Scientist: The target is the sulfur transfer complex subunit TusB from Pasteurellaceae: MLYTFSQAVYDKNELNRYFQYMNEDDAVVLWQDGVLLAIKETDLLAESKAPIYVLDTDVQARGLVDLINDNWLISSDDLTELTNEVTPQFAL

The starting nanobody, numbered sequentially, is: QVKLEESGGGSVQTGGSLRLTCAASGRTALTRYIGWFRQAPGKEREFVSGINAYKGNTGYADSVKGRFTISRDNAKNTVDLQMNSLKPEDTAIYYCAALRGSQWTTDPEEYDYWGQGTQVTVSS

The two are predicted to dock like this:
């Protein structure tokens, strides 16, 4: 399952539950305001079983490039490929 | 999920050249970094070279800088290692490895996917 997070703020109990149910075959995309989770939820993301991806254009637009783990950055083309390879999508 | 296959290994004399290829298939969008490691008999696996799938940045172990060149072909999903000016100490099994959206590292224990290895032998 592809989990896409578009918001800067989520209910903490729901957020923790999503990450508990994820496995290594799932993937996480942070995009739009959801890129802020890469700063606000560093410990949760570090313990994720699923790989973490952050859309580079949304990071750049918010001036966050120096604050976010470069290893997580993806392009729009990478995001398109993820949506083709990891199904279904769960938009949050 | 990600399958890695090495090719291009073989035997050459000192000063010779070889080109290794790592072919990636399956869920390749999940891999952010592809690296080459090598293991000589009785030694630990060591980092040789790597390339970042997103930015295309490259890295090299000091022992291979200026002799080895890593490159990526996104259309073929391959990563090549051109090895020039080969020395007997370059003799090893060479492994391709892939790392998901984790921090970049030269530590082989942090890599998620591995190929089967290809033998490179450099005779004096």
């Amino acid at each position: 399952m592809l989990y896409t997070f578009s918001q800067a703020v989520y209910d903490k109990n729901e957020l923790n539950r999503y990450f508990q149910y994820m496995n290594e075959d799932d993937a996480v995309v942070l995009w739009q305001d959801g890129v802020l989770l890469a700063i606000k939820e560093t410990d949760l993301l570090a313990e994720s079983k699923a790989p973490i991806y952050v859309l580079d254009t949304d990071v750049q637009a918010r001036g966050l490039v120096d604050l976010i783990n470069d290893n997580w950055l993806i392009s729009s083309d990478d995001l398109t490929e993820l949506t083709n390879e990891v199904t279904p999508q769960f938009a949050l | 999920q990600v399958k890695l296959e090495e090719s291009g290994g073989g035997s050459v004399q000192t000063g010779g050249s070889l080109r290794l290829t790592c072919a990636a298939s399956g869920r390749t969008a999940l891999t952010r970094y592809i690296g080459w490691f090598r293991q000589a008999p009785g030694k630990e696996r060591e980092f040789v070279s790597g390339i970042n799938a997103y930015k295309g940045n490259t890295g090299y172990a000091d022992s291979v800088k200026g002799r080895f060149t890593i490159s990526r072909d996104n259309a073929k999903n391959t990563v090549d290692l051109q090895m020039n000016s080969l020395k007997p100490e370059d003799t090893a099994i060479y492994y391709c490895a892939a790392l998901r959206g984790s921090q970049w590292t030269t530590d082989p224990e942090e890599y998620d996917y591995w190929g089967q290895g290809t033998q490179v032998t450099v005779s004096s």

Colleague: All structures and binding outcomes here are computed predictions, with nothing measured experimentally.

Scientist: What do T28→I and A29→S in the binder's CDR1 do, together with Y54→L in CDR2?

Colleague: The variant ranks worse. Neither it nor the starting design settles into a reliable pose, so contacts can't explain why.

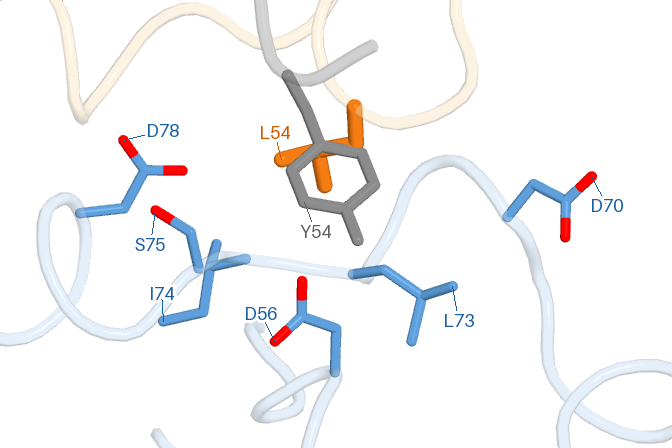
Y54→L near target D56, L73 and I74, with the old side chain gray, the new one orange and target residues blue. Throughout, dashed lines are the polar contacts of just the one model drawn; only those that persist from model to model count as bonds in the text.

Scientist: And R32→N alone, in CDR1?

Colleague: That is predicted to weaken binding. It removes a long, positively charged side chain, but where the binder sits remains uncertain.

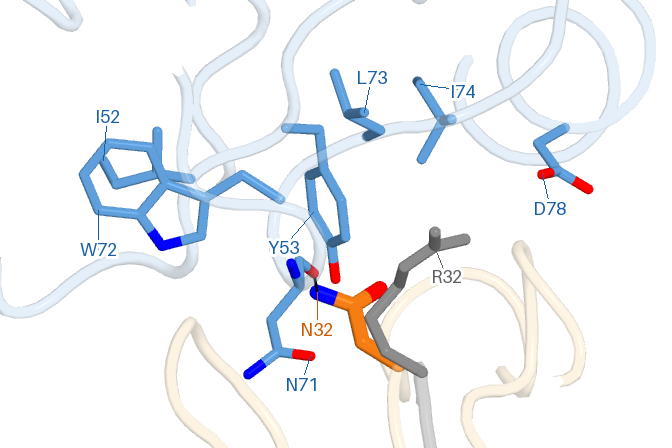
R32→N with target Y53, I74 and D78.

Scientist: Suppose R32→V comes with G101→I and S102→T in CDR3?

Colleague: It ranks worse too. All three new side chains branch near the backbone, which restricts loop shape, though without a credible pose I can't blame any one.

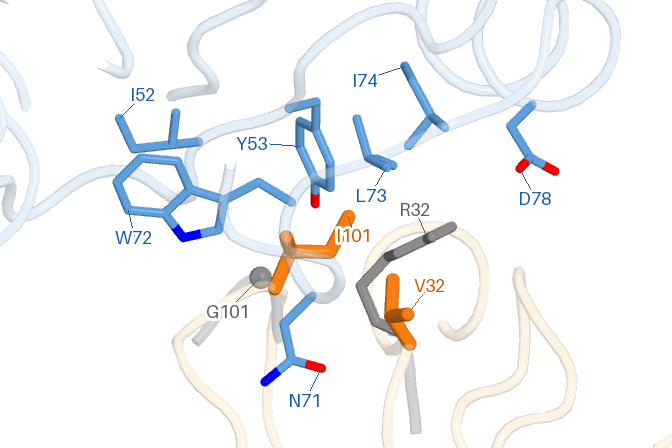
R32→V and G101→I beside target I52, Y53 and W72.

Scientist: How about N52→Y in CDR2 with G101→K?

Colleague: The ranking is essentially unchanged. Adding a ring and a charge yields no dependable interface.

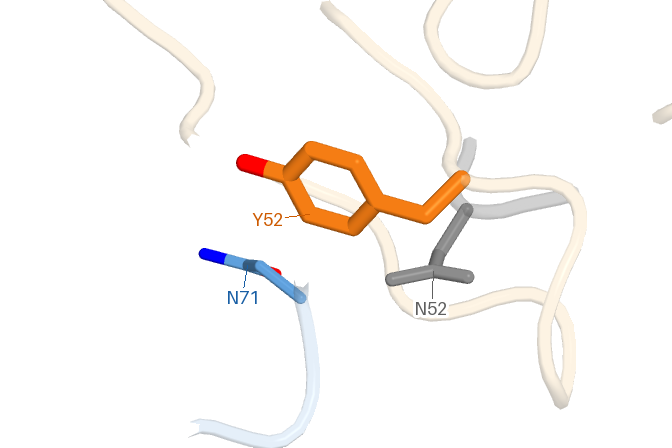
N52→Y near target N71.

Scientist: What about R32→S with Y54→Q?

Colleague: Predicted binding stays about level. Both positions become smaller and uncharged, and the placement is still unresolved.

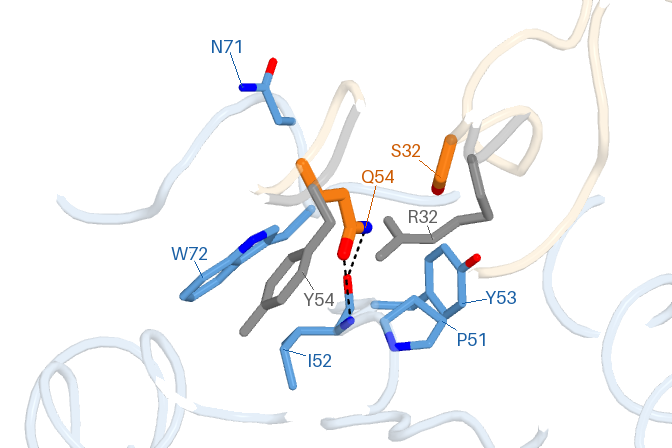
Y54→Q and R32→S near target P51, Y53 and N71, with the old binder laid onto the new pose.

Scientist: And Y54→F, which removes only a hydroxyl?

Colleague: It is predicted to impair binding. The ring loses its hydrogen-bonding group, but no trustworthy pose shows a partner for it.

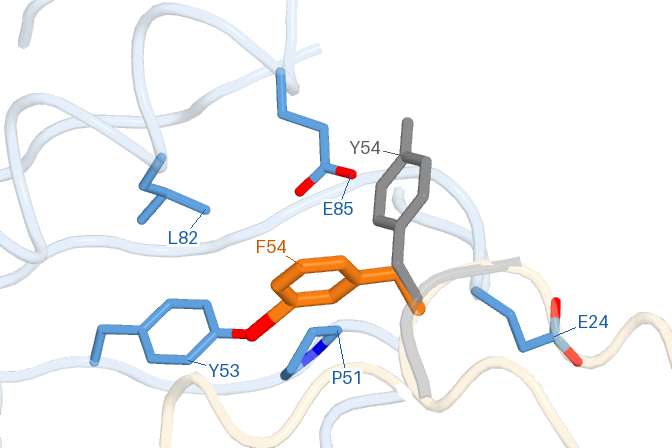
Y54→F near target Y53, L82 and E85, with the old binder superposed on the new pose.

Scientist: What does R32→W do?

Colleague: The variant ranks worse, with no firm pose to interpret. The starting design remains the baseline.

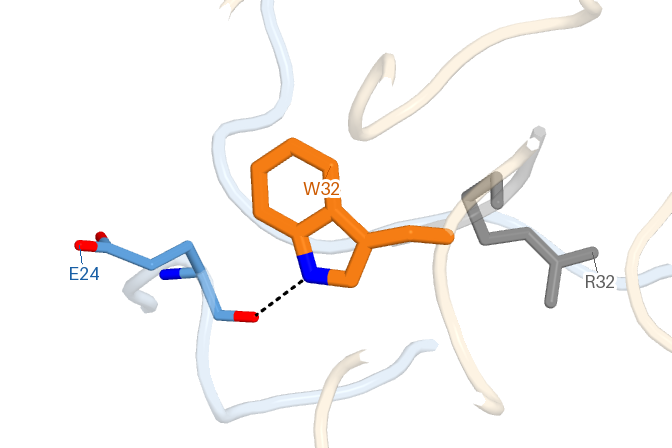
R32→W near target E24, with the old binder laid onto the new pose.

Scientist: What happens with K55→N in CDR2 and S102→W in CDR3?

Colleague: This pair is predicted to strengthen binding, and becomes the baseline. A confident pose now appears. Binder N55 hydrogen-bonds to target D70 and N71. Binder W102 rests against target L45, I52 and W72, and its backbone hydrogen-bonds to that of I52. A large aromatic plausibly suits that hydrophobic patch, but the swaps come together, so neither gets sole credit.

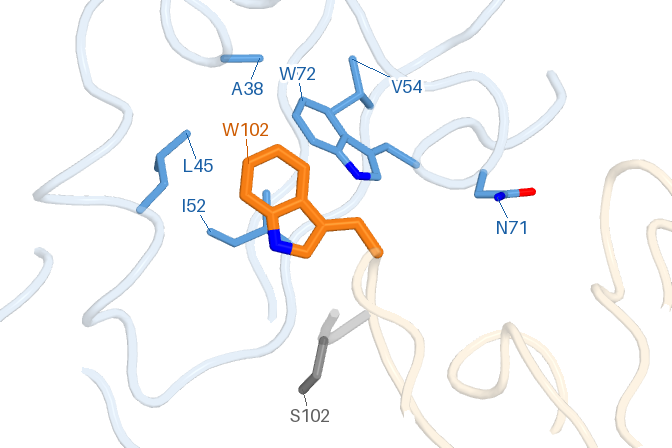
S102→W among target L45, I52 and W72, with the old binder superposed on the new pose.

Scientist: From there, what about Y33→T in CDR1, N52→M, and D107→L in CDR3?

Colleague: They rank far worse, and the pose becomes unreliable. In the baseline, binder Y33 grazes target N71, binder N52 hydrogen-bonds to that residue, backbone included, and binder D107 has no lasting contact. Disturbing the surroundings of target N71 may be the cost.

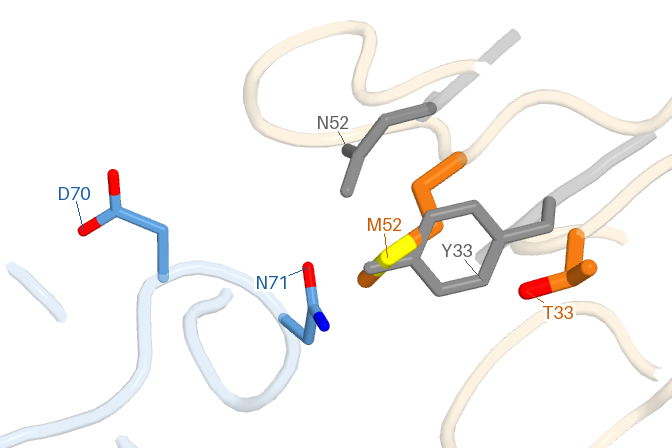
N52→M and Y33→T beside target D70 and N71.

Scientist: And T31→I in CDR1, with R100→L and D107→L in CDR3?

Colleague: Binding is predicted to weaken, again without a clear pose. Of the three original residues, only R100 steadily engages the target, lying against P51 and hydrogen-bonding to the backbone of E24. Leucine's side chain can't make that bond, but the other swaps could matter too.

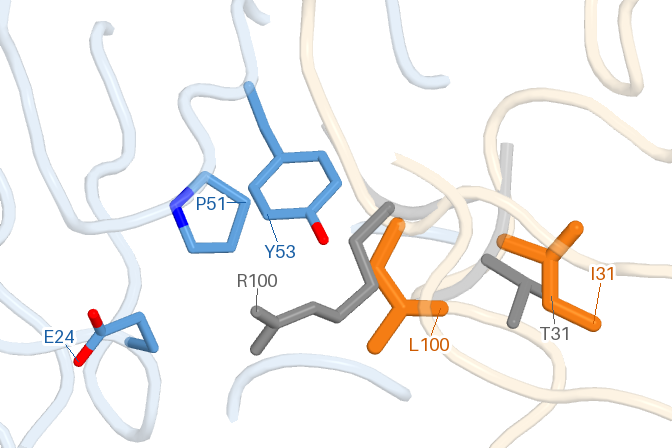
R100→L and T31→I with target E24, P51 and Y53.

Scientist: What about Y33→T by itself?

Colleague: It is predicted to bind much more weakly, and the pose is no longer dependable. So this swap could suffice to explain the earlier drop with N52→M and D107→L. The tyrosine's faint contact with target N71 hardly accounts for so large an effect.

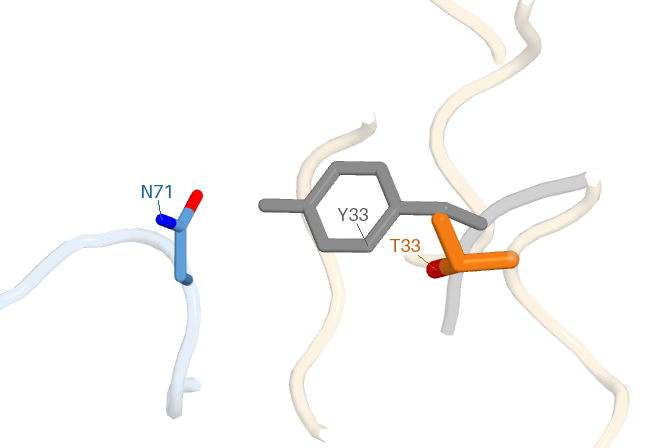
Y33→T next to target N71.

Scientist: How do R32→H, Y54→L and W102→S fare together?

Colleague: Far worse in the ranking, with no convincing pose. Three well-connected binder residues go at once. R32 forms a salt bridge with target D78, hydrogen-bonds to the backbone of L73 and lies along Y53 and I74. Binder Y54 hydrogen-bonds to target D56 and covers L73, I74 and S75. Binder W102 sits on its hydrophobic patch. Their separate shares of the loss are unknown.

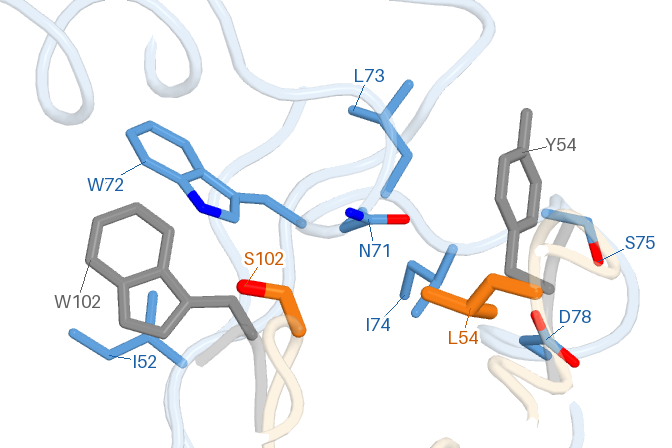
Y54→L and W102→S near target I52, W72, L73 and I74, with the variant laid onto the earlier design's pose.

Scientist: And T31→I, Y33→T and R100→L in one variant?

Colleague: That is predicted to improve binding greatly, and all three carry forward into the baseline. Binder T33 hydrogen-bonds to target N71, which the tyrosine only brushed. Binder L100 keeps the packing against target P51, a natural partner for a nonpolar side chain, and gives up the bond to target E24 while its backbone bonds to N71. Binder I31, like the threonine before it, has no steady contact. Elsewhere, binder R27 gains a hydrogen bond to the backbone of target D25, and binder L30 loses contact with target V86.

Each of these swaps appears earlier in a variant that ranks lower, so their effects evidently depend on context. Perhaps T33 and L100 fit around target N71 jointly, though I31 may contribute indirectly.

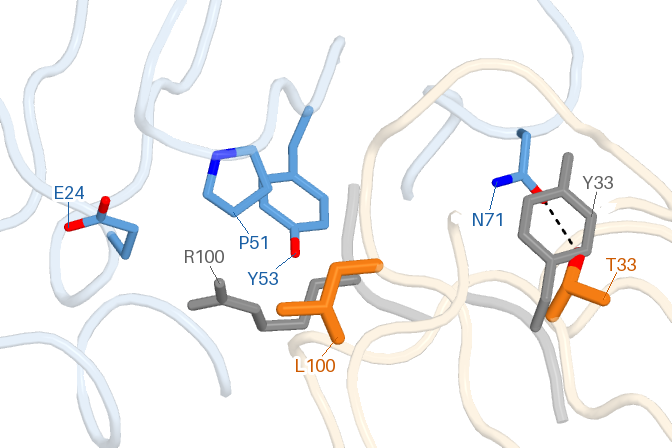
R100→L and Y33→T with target E24, P51, Y53 and N71.

Scientist: What does R32→V do on this baseline?

Colleague: Predicted binding weakens sharply, and confidence in the pose goes. The arginine lies across target Y53, N71 and I74, bonds to the backbone of L73 and pairs with D78. Valine has neither the reach nor the charge, which suggests this site wants both.

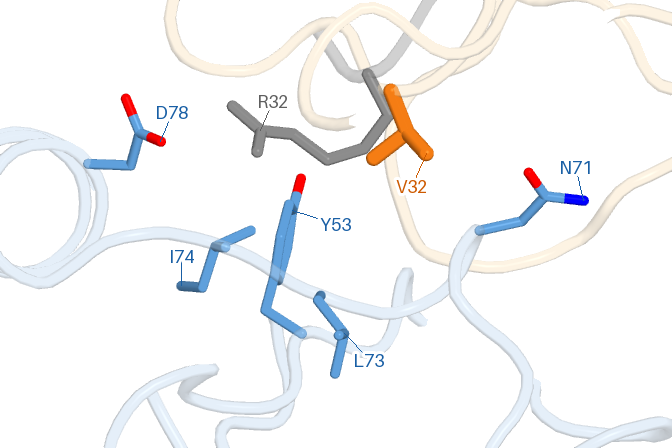
R32→V among target Y53, N71, L73, I74 and D78.

Scientist: And Y54→H with L100→Q?

Colleague: The pair ranks far worse and has no reliable pose. Histidine is shorter than tyrosine and may miss the hydrogen bond to target D56 while covering less of L73 and I74. Glutamine puts a polar group where leucine meets target P51. Either swap could be responsible.

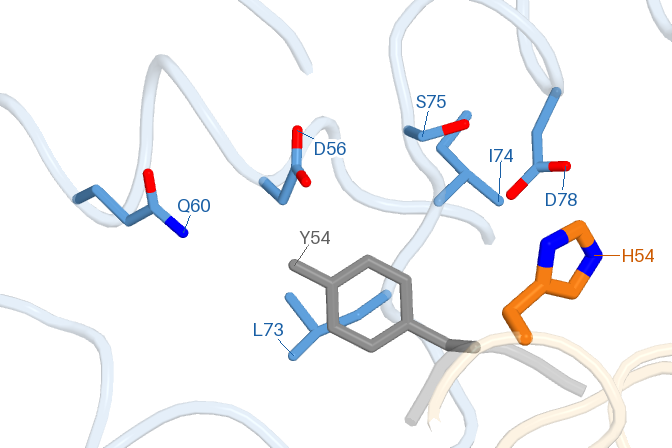
Y54→H near target D56, L73 and I74, with the variant superposed on the earlier design's pose.

Scientist: What about W104→P in CDR3?

Colleague: It is predicted to impair binding severely. The tryptophan only skims target N69 and N71, and proline actually packs against N71. However, binder R32 loses its salt bridge to target D78 and its contact with I74, and binder A29 leaves target L82. I infer that the swap reshapes the loop and shifts the binder off these distant contacts.

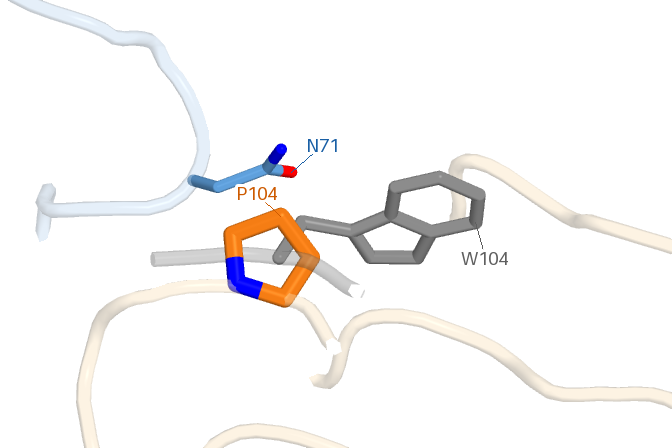
W104→P beside target N71.

Scientist: And N52→M on its own?

Colleague: This variant is predicted to bind more tightly, and becomes the baseline. The asparagine's hydrogen bond to target N71 disappears, and methionine makes only glancing contact with target D70 and N71. Those contacts don't explain the gain, though they suggest the bond is dispensable here.

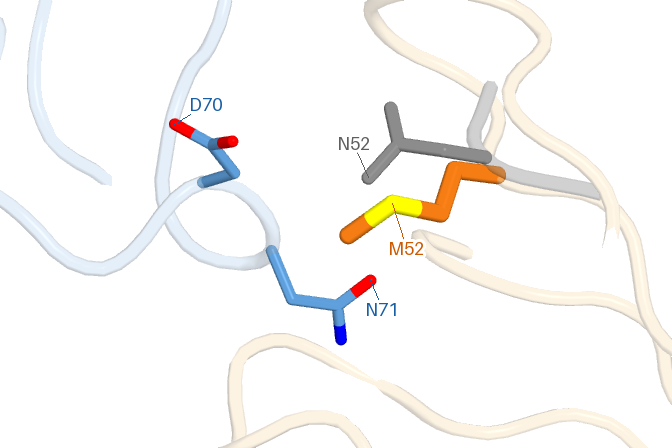
N52→M beside target D70 and N71.

Scientist: What does L99→Y in CDR3 do?

Colleague: It ranks far worse. The leucine lightly touches target N71, while tyrosine finds no steady partner. Binder R32 rearranges, gaining contact with target W72 and hydrogen bonds to the backbones of I52 and N71, but losing I74 and the D78 salt bridge. Binder R27 also stops packing against target E85. The bulkier ring may displace its neighbors, and the new bonds apparently don't compensate.

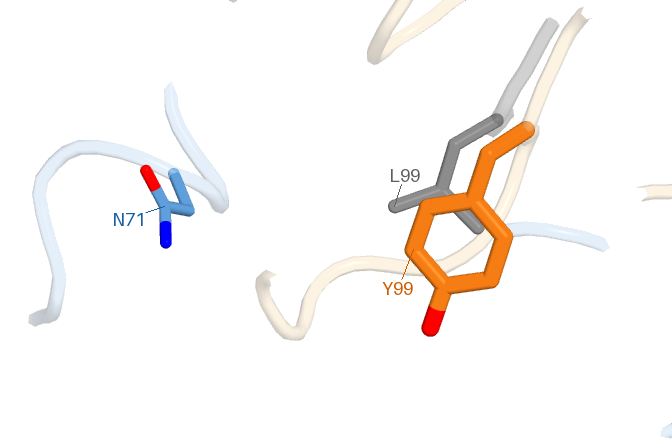
L99→Y near target N71.

Scientist: Which design is best overall?

Colleague: The one carrying T31→I, Y33→T, N52→M, K55→N, R100→L and S102→W. It ranks far better than the start and has a confidently predicted interface.

Its sequence is: QVKLEESGGGSVQTGGSLRLTCAASGRTALIRTIGWFRQAPGKEREFVSGIMAYNGNTGYADSVKGRFTISRDNAKNTVDLQMNSLKPEDTAIYYCAALLGWQWTTDPEEYDYWGQGTQVTVSS

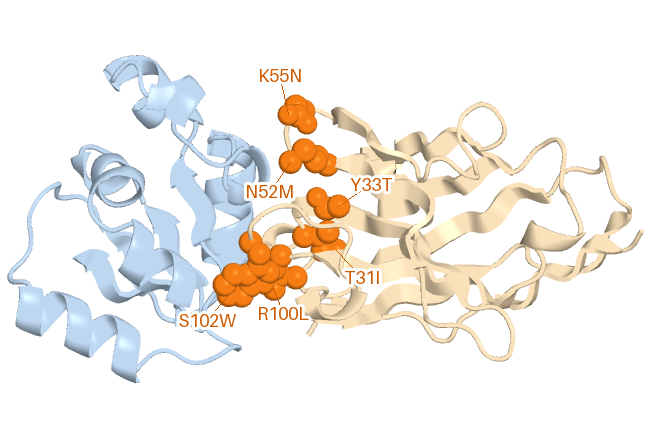
The whole final complex, with the target pale blue, the binder pale orange and side chains that differ from the start as orange spheres.

Scientist: So what does this target want from a binder?

Colleague: The predictions favor arginine at binder position 32, reaching across target Y53 and I74 to D78, and tyrosine at 54, bonding to target D56 while covering L73 and I74. Around target N71 they favor a small hydrogen-bonding threonine at binder 33, in company with isoleucine at 31 and a nonpolar leucine at 100 against target P51. Methionine is preferred to asparagine at binder 52.

Backbone bonds carry much of the remaining interface. Binder G101 bonds to target I52, Y53 and W72. The large aromatic at binder 102 now lies against target S48, A50 and P51, with its backbone bonding to N69 and N71. Binder residues 27 to 29 hydrogen-bond to target E85, while the nonpolar A29 and L30 meet target L82.

The predictions argue against shortening binder R32, or introducing Y33→T without its companion swaps. They also disfavor proline at binder 104 and tyrosine at 99, two swaps at lightly contacting positions that both cost the salt bridge to target D78.